Mutating an antibody Fv against ribosomal protein bL9

The target was large ribosomal subunit protein bL9, from the Terrabacteria group: MRVILKAEVRGLGRTGDIKDVADGYARNYLLPKGLAIEATGGELKHLAQERQAERTKKDRAHQDAEELAQRLGAVTLVFRLKAGEQGKTFGSVTAKEVAEALKKEVRTEIDKTKVVLREPLRSLGVHKVEVRLLADVRADVTVAIEPA

The starting Fv was: VH: DVQLQESGPSLVKPSQTLSLTCSVTGDSSTPHIYSWIRKFPGNRLEYMGYVASPDAPLYNPSLKSRISITRDTSKNQYYLDLNSVTTEDTATYYCANLLLDYWGQGTLVTVSA VL: DIVLTQSPATLSVTPGNSVSLSCRASQSVTNQLHWYQQKSHESPRLLIKAISVLESGIPSRFSGSGSGTDFTLSINSVETEDFGMYFCQQDKDEPYTFGGGTKLEIK

Here is the predicted structure of the unmutated complex.
């Protein structure tokens, strides 16, 4: 009997695995205990359709992130802060402020946790700030801080 | 749109200071940070630096001991001083905005004895 | 310093043909790679920013592609007004640098 595992089964496999097992093992143990379901032609077709839909959704999300990264590369955010000695500012630009300014520029919500900024920006001039949209999709945004 | 115009001498003797002015007029682009770039004979471009405030210039390290970039916000003018010039400093000098999408017309400065 | 190496140094083309110009960076510049055109007796003109974003007013026959360290400027169906110098430029790391240029000339 071919079964689709619904739980991890030691010595057999993990959730979602398709295994050929002895009919008695399936009928007397795996199926009654809810550890698997019979891999009928209809169930296998349904599983294949779900896997294809998941791949298509993932590919589209990755493409959308790449398109956004491209747009972010052309963005320059401008902040005006009062400055003192050696261009040090009296305020700072935080990841939250960068994310809010980006939302306005690209009209897409960008969470502040995607803005890679270990310390708030506190100097006049040009800063390159990384935005991590996905683990493998990153973009630099130009942040210019000029005197108020 | 912003307009940029370089002005200054076209001939400078070796060991002197090259001094240029960039005048900015029209609708200002943002940010209000302006750069100096030069083009040598043979079509090589070199980014020289910018100034965000008198205390916050950024200079190309190859020029750091000789270069000064300053601004006068009341006149909307940006200044380049390059000390101790040699014939190797002969170039067309441009000012541009930070994004380098607005450039002045450029001014040729020849360094010659 | 990040070195940008452009190839070829000179490219001769008959108008109407398409061309590709190469820019290679000595280390990753991420998306911070820009393309400029400079015709004789003119200032540089920004064509493409951030690899592939066409600047306003630039004809759609220009396009940019690449990632990280390898970048291409493409001109589909070259017109006589396109002849001149082409430079790539990075502003990822200071000092900002330009490539050595590609001269596009009539064959």
């Amino acid at each position: 009997m071919r079964v689709i595992l619904k739980a991890e089964v030691r010595g057999l496999g993990r959730t979602g695995d398709i295994k050929d097992v002895a009919d008695g093992y399936a009928r007397n143990y795996l199926l009654p205990k809810g550890l698997a379901i019979e891999a009928t032609g209809g169930e296998l077709k349904h599983l294949a359709q779900e896997r294809q839909a998941e791949r298509t959704k993932k590919d589209r999300a990755h493409q959308d992130a790449e398109e956004l990264a491209q747009r972010l590369g052309a963005v320059t955010l401008v902040f005006r802060l009062k400055a003192g000695e050696q261009g040090k500012t009296f305020g700072s630009v935080t990841a939250k402020e960068v994310a809010e300014a980006l939302k306005k520029e690209v009209r897409t919500e960008i969470d502040k946790t995607k803005v890679v900024l270990r310390e708030p920006l506190r100097s006049l001039g040009v800063h390159k700030v990384e935005v991590r949209l996905l683990a493998d999709v990153r973009a630099d945004v130009t942040v210019a801080i000029e005197p108020a | 749109d912003v307009q940029l115009q370089e002005s200054g001498p076209s001939l400078v003797k070796p060991s002197q200071t090259l001094s240029l002015t960039c005048s900015v007029t029209g609708d200002s682009s943002t940010p209000h940070i302006y750069s100096w770039i030069r083009k040598f004979p043979g079509n090589r471009l070199e980014y020289m630096g910018y100034v965000a405030s008198p205390d916050a210039p950024l200079y190309n390290p190859s020029l750091k001991s000789r270069i000064s970039i300053t601004r006068d916000t009341s006149k909307n003018q940006y200044y380049l001083d390059l000390n101790s010039v040699t014939t190797e400093d002969t170039a067309t000098y441009y000012c541009a905005n930070l994004l380098l999408d607005y450039w002045g017309q450029g001014t040729l400065v020849t360094v010659s004895a | 310093d990040i070195v940008l190496t452009q190839s070829p140094a000179t490219l001769s083309v008959t108008p109407g043909n398409s061309v590709s110009l190469s820019c290679r960076a000595s280390q990753s510049v991420t998306n911070q790679l820009h393309w400029y055109q400079q015709k004789s007796h003119e200032s540089p003109r920004l064509l493409i920013k951030a690899i592939s974003v066409l600047e306003s007013g630039i004809p759609s026959r220009f396009s940019g592609s690449g990632s990280g360290t390898d970048f291409t400027l493409s001109i589909n169906s070259v017109e006589t007004e396109d002849f001149g110098m082409y430079f790539c430029q990075q502003d990822k790391d200071e000092p900002y640098t330009f490539g050595g240029g590609t001269k596009l000339e009539i064959k």

The site lay mostly on the target's strands, with an adjoining helix and loops. The heavy chain covered target Thr76, Val78, Gln86, Leu124, Val126, Ala144 and Glu146. The light chain met the helix around target Gly73 and Ala74 and made polar contacts with Lys128 and Asp140. Numbering runs sequentially along each chain, without an antibody scheme.

All structures and outcomes here are model predictions, and experiments might show something different. Each variant was built on the incumbent, the best design up to that point, and compared with it.

1. The heavy-chain p.Pro31Arg/light-chain p.Gln32Thr variant was predicted to bind far more weakly than the incumbent. Heavy-chain Pro31, in CDR-H1, had rested on target Val78 and Ala144. Light-chain Gln32, in CDR-L1, had hydrogen-bonded to the target's Lys128 and to the backbone of Gly73 and Asp140. The variant could not be placed reliably, so its new contacts were unknown. Arginine may suit a small hydrophobic patch poorly, and threonine may be too short to span those polar partners; either could have been responsible.

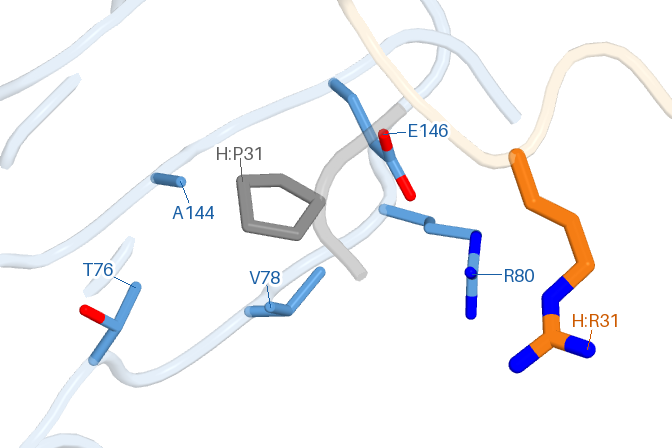
Heavy-chain p.Pro31Arg overlaid on the incumbent's pose near target Val78 and Ala144, with the old side chain gray, the new one orange and target residues blue. Throughout, dashed lines are the polar contacts of just the one model drawn; some don't hold up in repeat predictions, and the text doesn't count them.

2. Introduced into the binder, heavy-chain p.Thr30Asp/light-chain p.Asp91Gln gave a severely compromised predicted affinity. Heavy-chain Thr30 had only grazed target Arg80, whereas light-chain Asp91, in CDR-L3, had held target Lys128 through a salt bridge and a backbone hydrogen bond. No trustworthy complex emerged. Neutral glutamine cannot form a salt bridge, which made it the likelier culprit, though the two mutations were not separated.

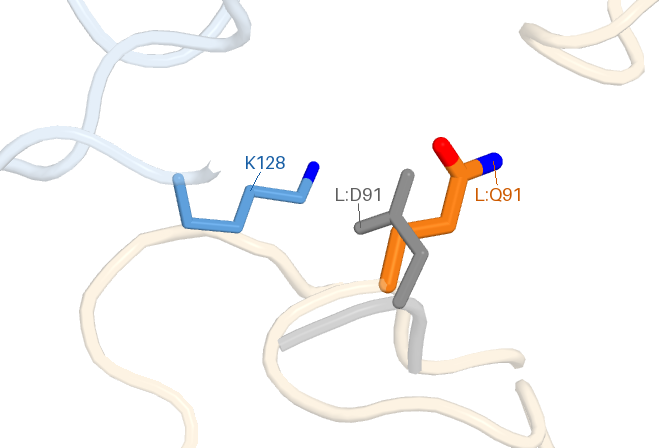
Light-chain p.Asp91Gln overlaid on the incumbent's pose beside target Lys128.

3. The light-chain p.Gln32Lys variant, modelled with the target, was seemingly a much weaker binder. Its binding mode was unresolved, but this time the loss traced to one position. The glutamine amide can both donate and accept hydrogen bonds, which suits a spot between backbone groups and target Lys128. Lysine can only donate, and would bring a second positive charge close to Lys128. A need for both the amide and its reach would also fit the earlier threonine result.

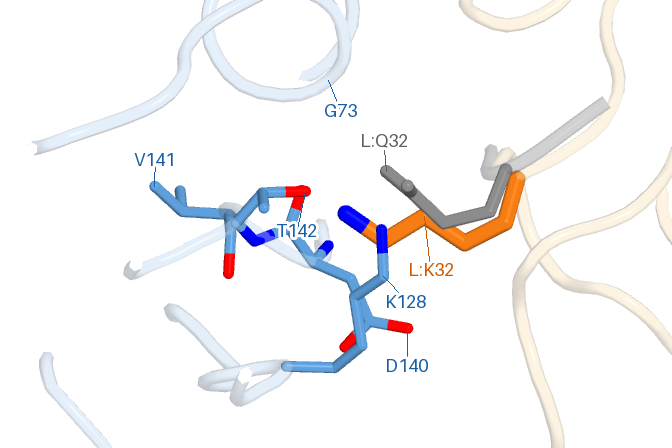
Light-chain p.Gln32Lys overlaid on the incumbent's pose among target Gly73, Lys128 and Asp140.

4. Heavy-chain p.Ile33Phe/light-chain p.Lys49Leu was expected to show much weaker binding than the incumbent. Heavy-chain Ile33 had lightly brushed target Gly125, Ile145 and Glu146, and light-chain Lys49, a framework residue, had lain against Ala74 on the target's helix. The model found no convincing arrangement for the variant. A phenyl ring might have crowded CDR-H1, while leucine removed a charge and shortened the side chain. This pair alone could not apportion the damage.

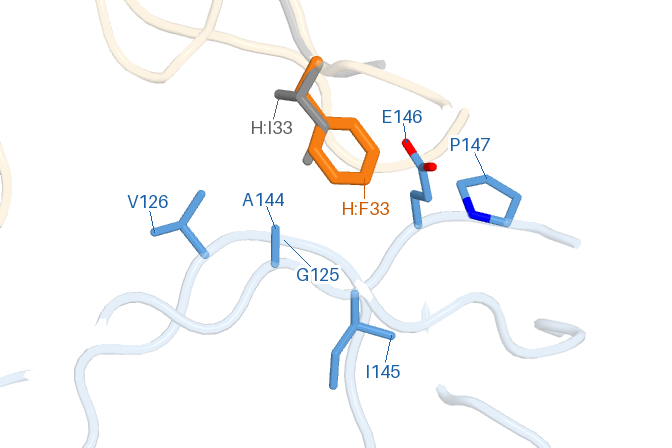
Heavy-chain p.Ile33Phe overlaid on the incumbent's pose near target Gly125, Ile145 and Glu146.

5. With heavy-chain p.Thr30Ser/p.Tyr34Arg, the computed affinity improved, and this variant became the incumbent. Ser30 skimmed target Arg80 just as threonine had, and position 34 made no lasting target contact as either tyrosine or arginine. The gain appeared in between, where heavy-chain Ile33 acquired a backbone hydrogen bond to target Glu146. The mutations may have helped indirectly by resettling CDR-H1, but neither could be credited alone. Both were carried forward.

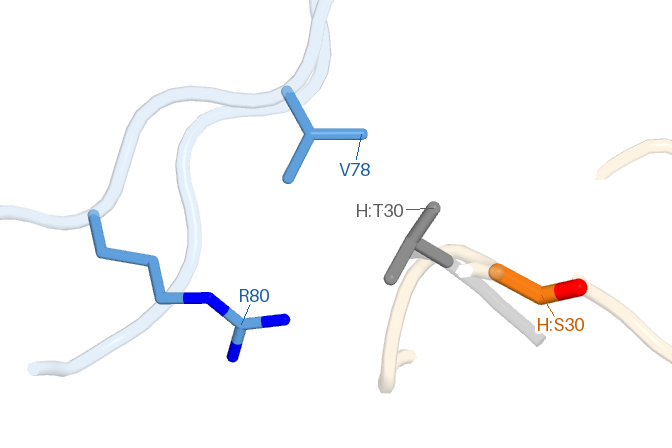
Heavy-chain p.Thr30Ser with target Val78 and Arg80.

6. In the modelled complex, heavy-chain p.Ser28Leu/light-chain p.Asn31Arg looked like a weaker binder. Heavy-chain Leu28 gave up the serine's marginal contact with target Arg80. Light-chain Asn31 had hydrogen-bonded to the backbone of target Asp140, whereas arginine leaned on Gln70 instead. Packing was also lost between heavy-chain Pro31 and target Val78, and between light-chain Gln32 and target Lys128. Trading a short backbone-binding amide for a long side chain plausibly loosened the fit, although the leucine may have contributed.

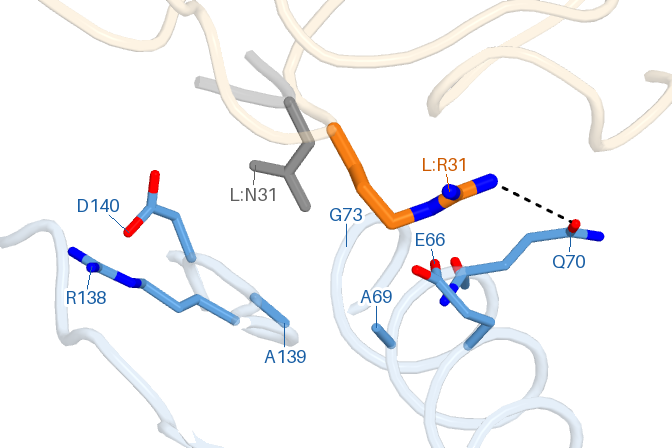
Light-chain p.Asn31Arg near target Ala69, Gln70 and Asp140.

7. The heavy-chain p.Tyr50Lys/p.Ala56Leu variant was predicted to fall far short of the incumbent in binding. In CDR-H2, Tyr50 had both packed against target Val126 and hydrogen-bonded to its backbone, while Ala56 had sat at the fringe of target Gln86 and Gly87. The variant's placement was too uncertain to read contacts from. Flexible, charged lysine is probably a poor substitute for a rigid ring with a hydroxyl at its tip, though added bulk at position 56 could also have hurt.

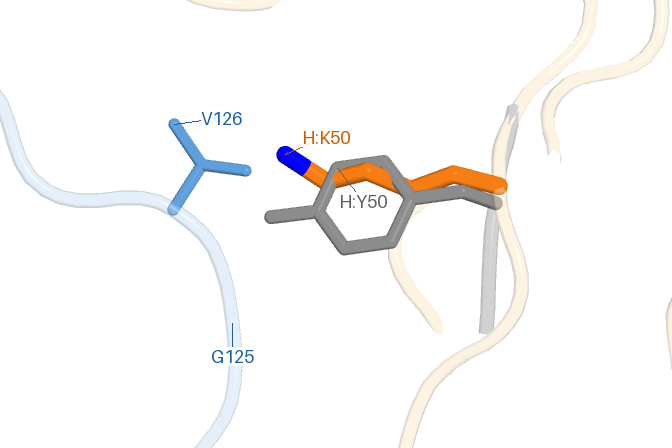
Heavy-chain p.Tyr50Lys overlaid on the incumbent's pose beside target Gly125 and Val126.

8. Introducing heavy-chain p.Tyr50Ile/light-chain p.Thr30Glu sharply reduced the predicted affinity. Again there was no dependable structure. Isoleucine kept a hydrophobic side chain for target Val126 but could not supply the tyrosine's hydrogen bond. Light-chain Thr30 had packed against and hydrogen-bonded to target Asp140, so glutamate would have set one carboxylate beside another. Either change offered a reasonable explanation.

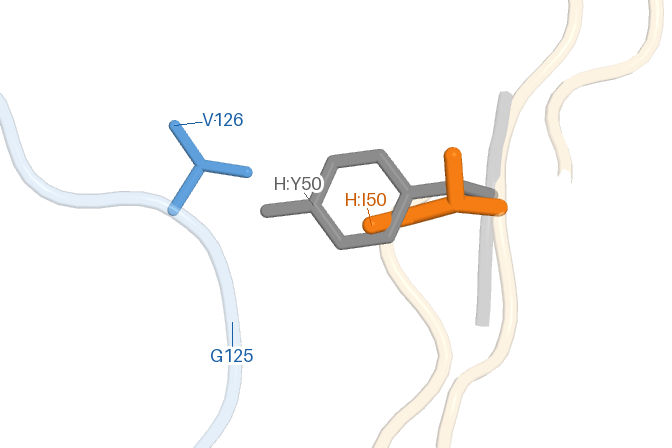
Heavy-chain p.Tyr50Ile overlaid on the incumbent's pose next to target Gly125 and Val126.

9. Modelled against the target, heavy-chain p.Ala52His/light-chain p.Lys49Tyr appeared to be a far weaker binder. Heavy-chain Ala52 had nestled against target Leu124, and light-chain Lys49 against target Ala74. The variant settled into no credible pose. Histidine may have been too large or too polar for the leucine surface, and tyrosine may have fitted poorly against the helix, but their effects could not be disentangled.

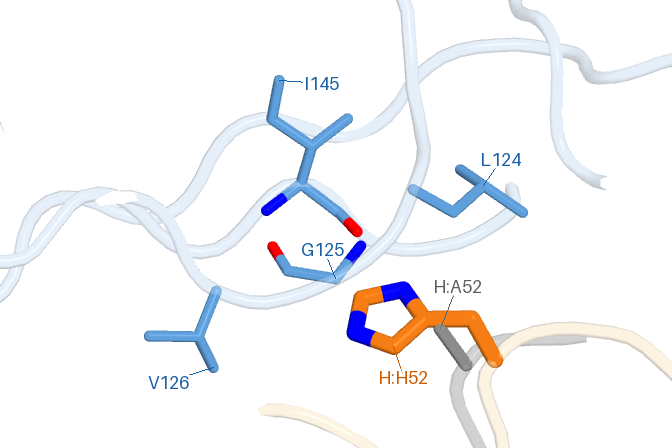
Heavy-chain p.Ala52His overlaid on the incumbent's pose near target Leu124, Gly125 and Ile145.

10. Heavy-chain p.Pro54Arg was expected to bind much more weakly than the incumbent. Pro54 had made no persistent target contact and the variant could not be positioned with confidence, so contacts did not explain the result. Proline restricts the backbone and may have held CDR-H2 in shape. Arginine would also have added positive charge near target Lys82 and Lys88.

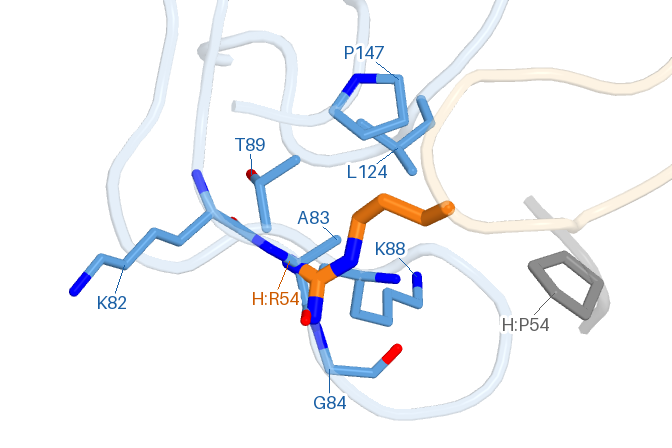
Heavy-chain p.Pro54Arg overlaid on the incumbent's pose near target Lys82, Lys88 and Leu124.

11. On its own, light-chain p.Lys49Leu left the computed affinity badly compromised. With no reliable complex to inspect, the modest lysine contact with target Ala74 hardly explained so large an effect. Lysine's slender shape or its charge may have mattered, since leucine and tyrosine lack both. This mutation could have been enough to account for variant 4, leaving heavy-chain p.Ile33Phe unjudged.

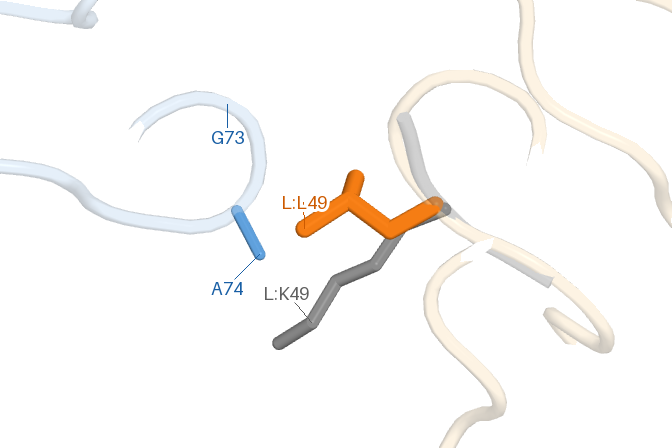
Light-chain p.Lys49Leu overlaid on the incumbent's pose beside target Gly73 and Ala74.

12. The light-chain p.Thr30Ala variant was, as modelled, a weaker binder. Alanine kept neither the hydrogen bond nor the packing that threonine had made with target Asp140. Across the interface, heavy-chain Pro31 came off target Val78, and heavy-chain His32 lost its hydrogen bond to target Arg80 and its packing on Glu146. This suggested that a small hydroxyl-bearing residue at light-chain position 30 helped seat the whole Fv, a role glutamate would not fill either.

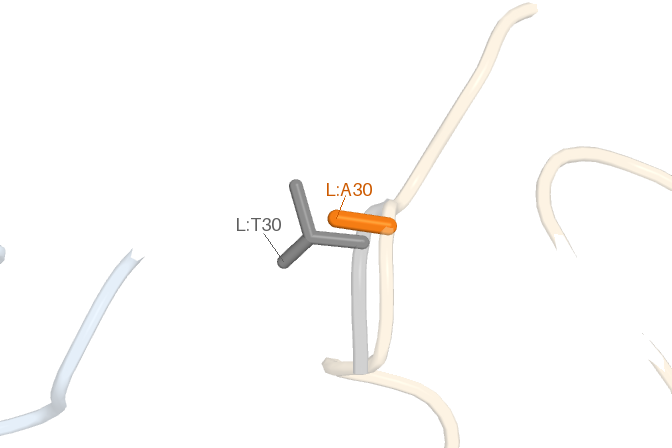
Light-chain p.Thr30Ala, with the old binder overlaid on the new pose and no target residue close enough to draw.

13. The heavy-chain p.Ala52Val variant was predicted to bind more strongly than the incumbent and replaced it. Valine kept the alanine's packing on target Leu124 and also reached Glu146. There was a cost in CDR-H1: heavy-chain His32 lost its hydrogen bond to target Arg80 and its packing on Glu146, and heavy-chain Ile33 lost its backbone hydrogen bond to Glu146. A compact hydrophobic branch apparently filled the space well enough to outweigh those losses, where the larger, polar histidine may not have fitted.

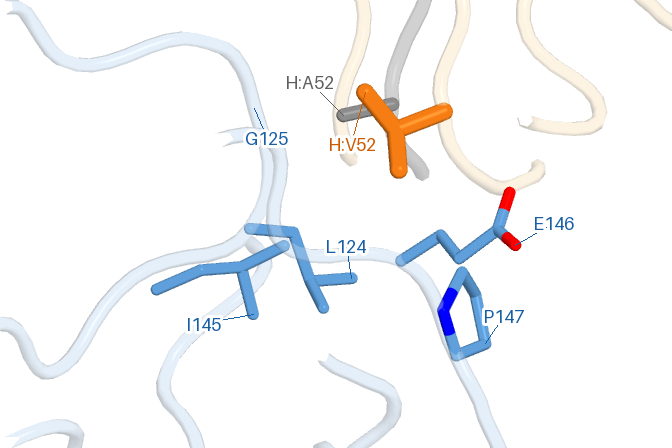
Heavy-chain p.Ala52Val with target Leu124 and Glu146.

14. Added to that binder, heavy-chain p.Ser30Tyr/p.Tyr50Trp gave a far lower predicted affinity. By then Ser30 had no stable target contact, while Tyr50 lay on target Gly125 and Val126 and still hydrogen-bonded to the Val126 backbone. The variant yielded no well-defined complex. Tryptophan is aromatic but wider, with its hydrogen-bond donor in a different place. Together with the lysine and isoleucine results, this pointed to a specific need for tyrosine, although every replacement came with a second mutation.

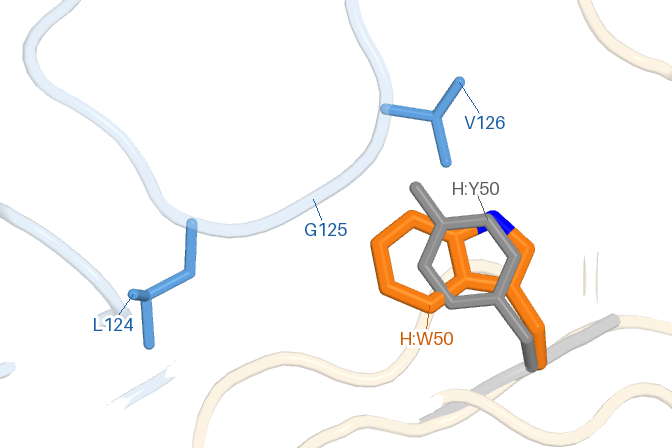
Heavy-chain p.Tyr50Trp overlaid on the incumbent's pose near target Leu124, Gly125 and Val126.

The best design overall was variant 13, carrying heavy-chain p.Thr30Ser/p.Tyr34Arg/p.Ala52Val and an unchanged light chain. It had a confidently modelled interface and was predicted to bind far better than the starting Fv.

Its sequence was: VH: DVQLQESGPSLVKPSQTLSLTCSVTGDSSSPHIRSWIRKFPGNRLEYMGYVVSPDAPLYNPSLKSRISITRDTSKNQYYLDLNSVTTEDTATYYCANLLLDYWGQGTLVTVSA VL: DIVLTQSPATLSVTPGNSVSLSCRASQSVTNQLHWYQQKSHESPRLLIKAISVLESGIPSRFSGSGSGTDFTLSINSVETEDFGMYFCQQDKDEPYTFGGGTKLEIK

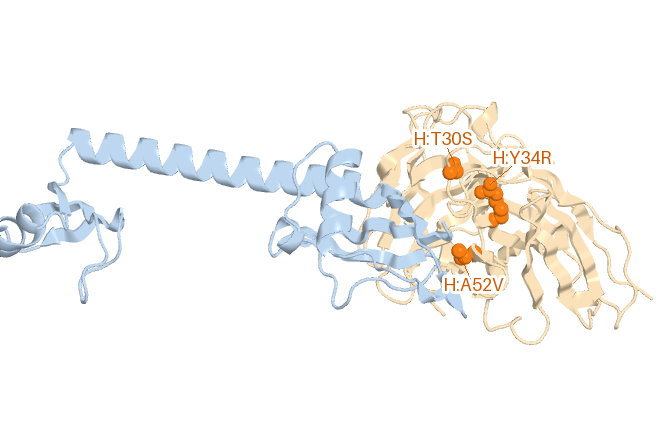
The whole final complex, with the target pale blue, the binder pale orange and side chains that differ from the start as orange spheres.

For this target, the predictions favored precise polar contacts from the light chain around target Lys128 and Asp140. That meant threonine at position 30, amides at 31 and 32, and the salt bridges from Asp91 to Lys128 and from Lys92 to Asp140. Single mutations supported light-chain Thr30 and Gln32 most directly, along with Lys49 against the helix.

On the heavy chain, they favored close, mostly hydrophobic packing: Pro31 on target Val78, a small branched Val52 on Leu124, and Tyr50 on Val126 with its hydrogen bond intact. Heavy-chain Leu98 and Leu99 covered target Val126 and Thr76 but were never varied. Ser30 and Arg34 helped as a pair, and Pro54 was worth keeping despite lying out of contact.

The predictions argued against a positive charge at light-chain position 32, stripping the hydroxyl from light-chain Thr30, leucine at light-chain position 49 and arginine at heavy-chain position 54. Less certainly, because the mutations came in pairs, they also discouraged neutralizing light-chain Asp91, replacing heavy-chain Tyr50, and putting a ring larger than valine at heavy-chain position 52.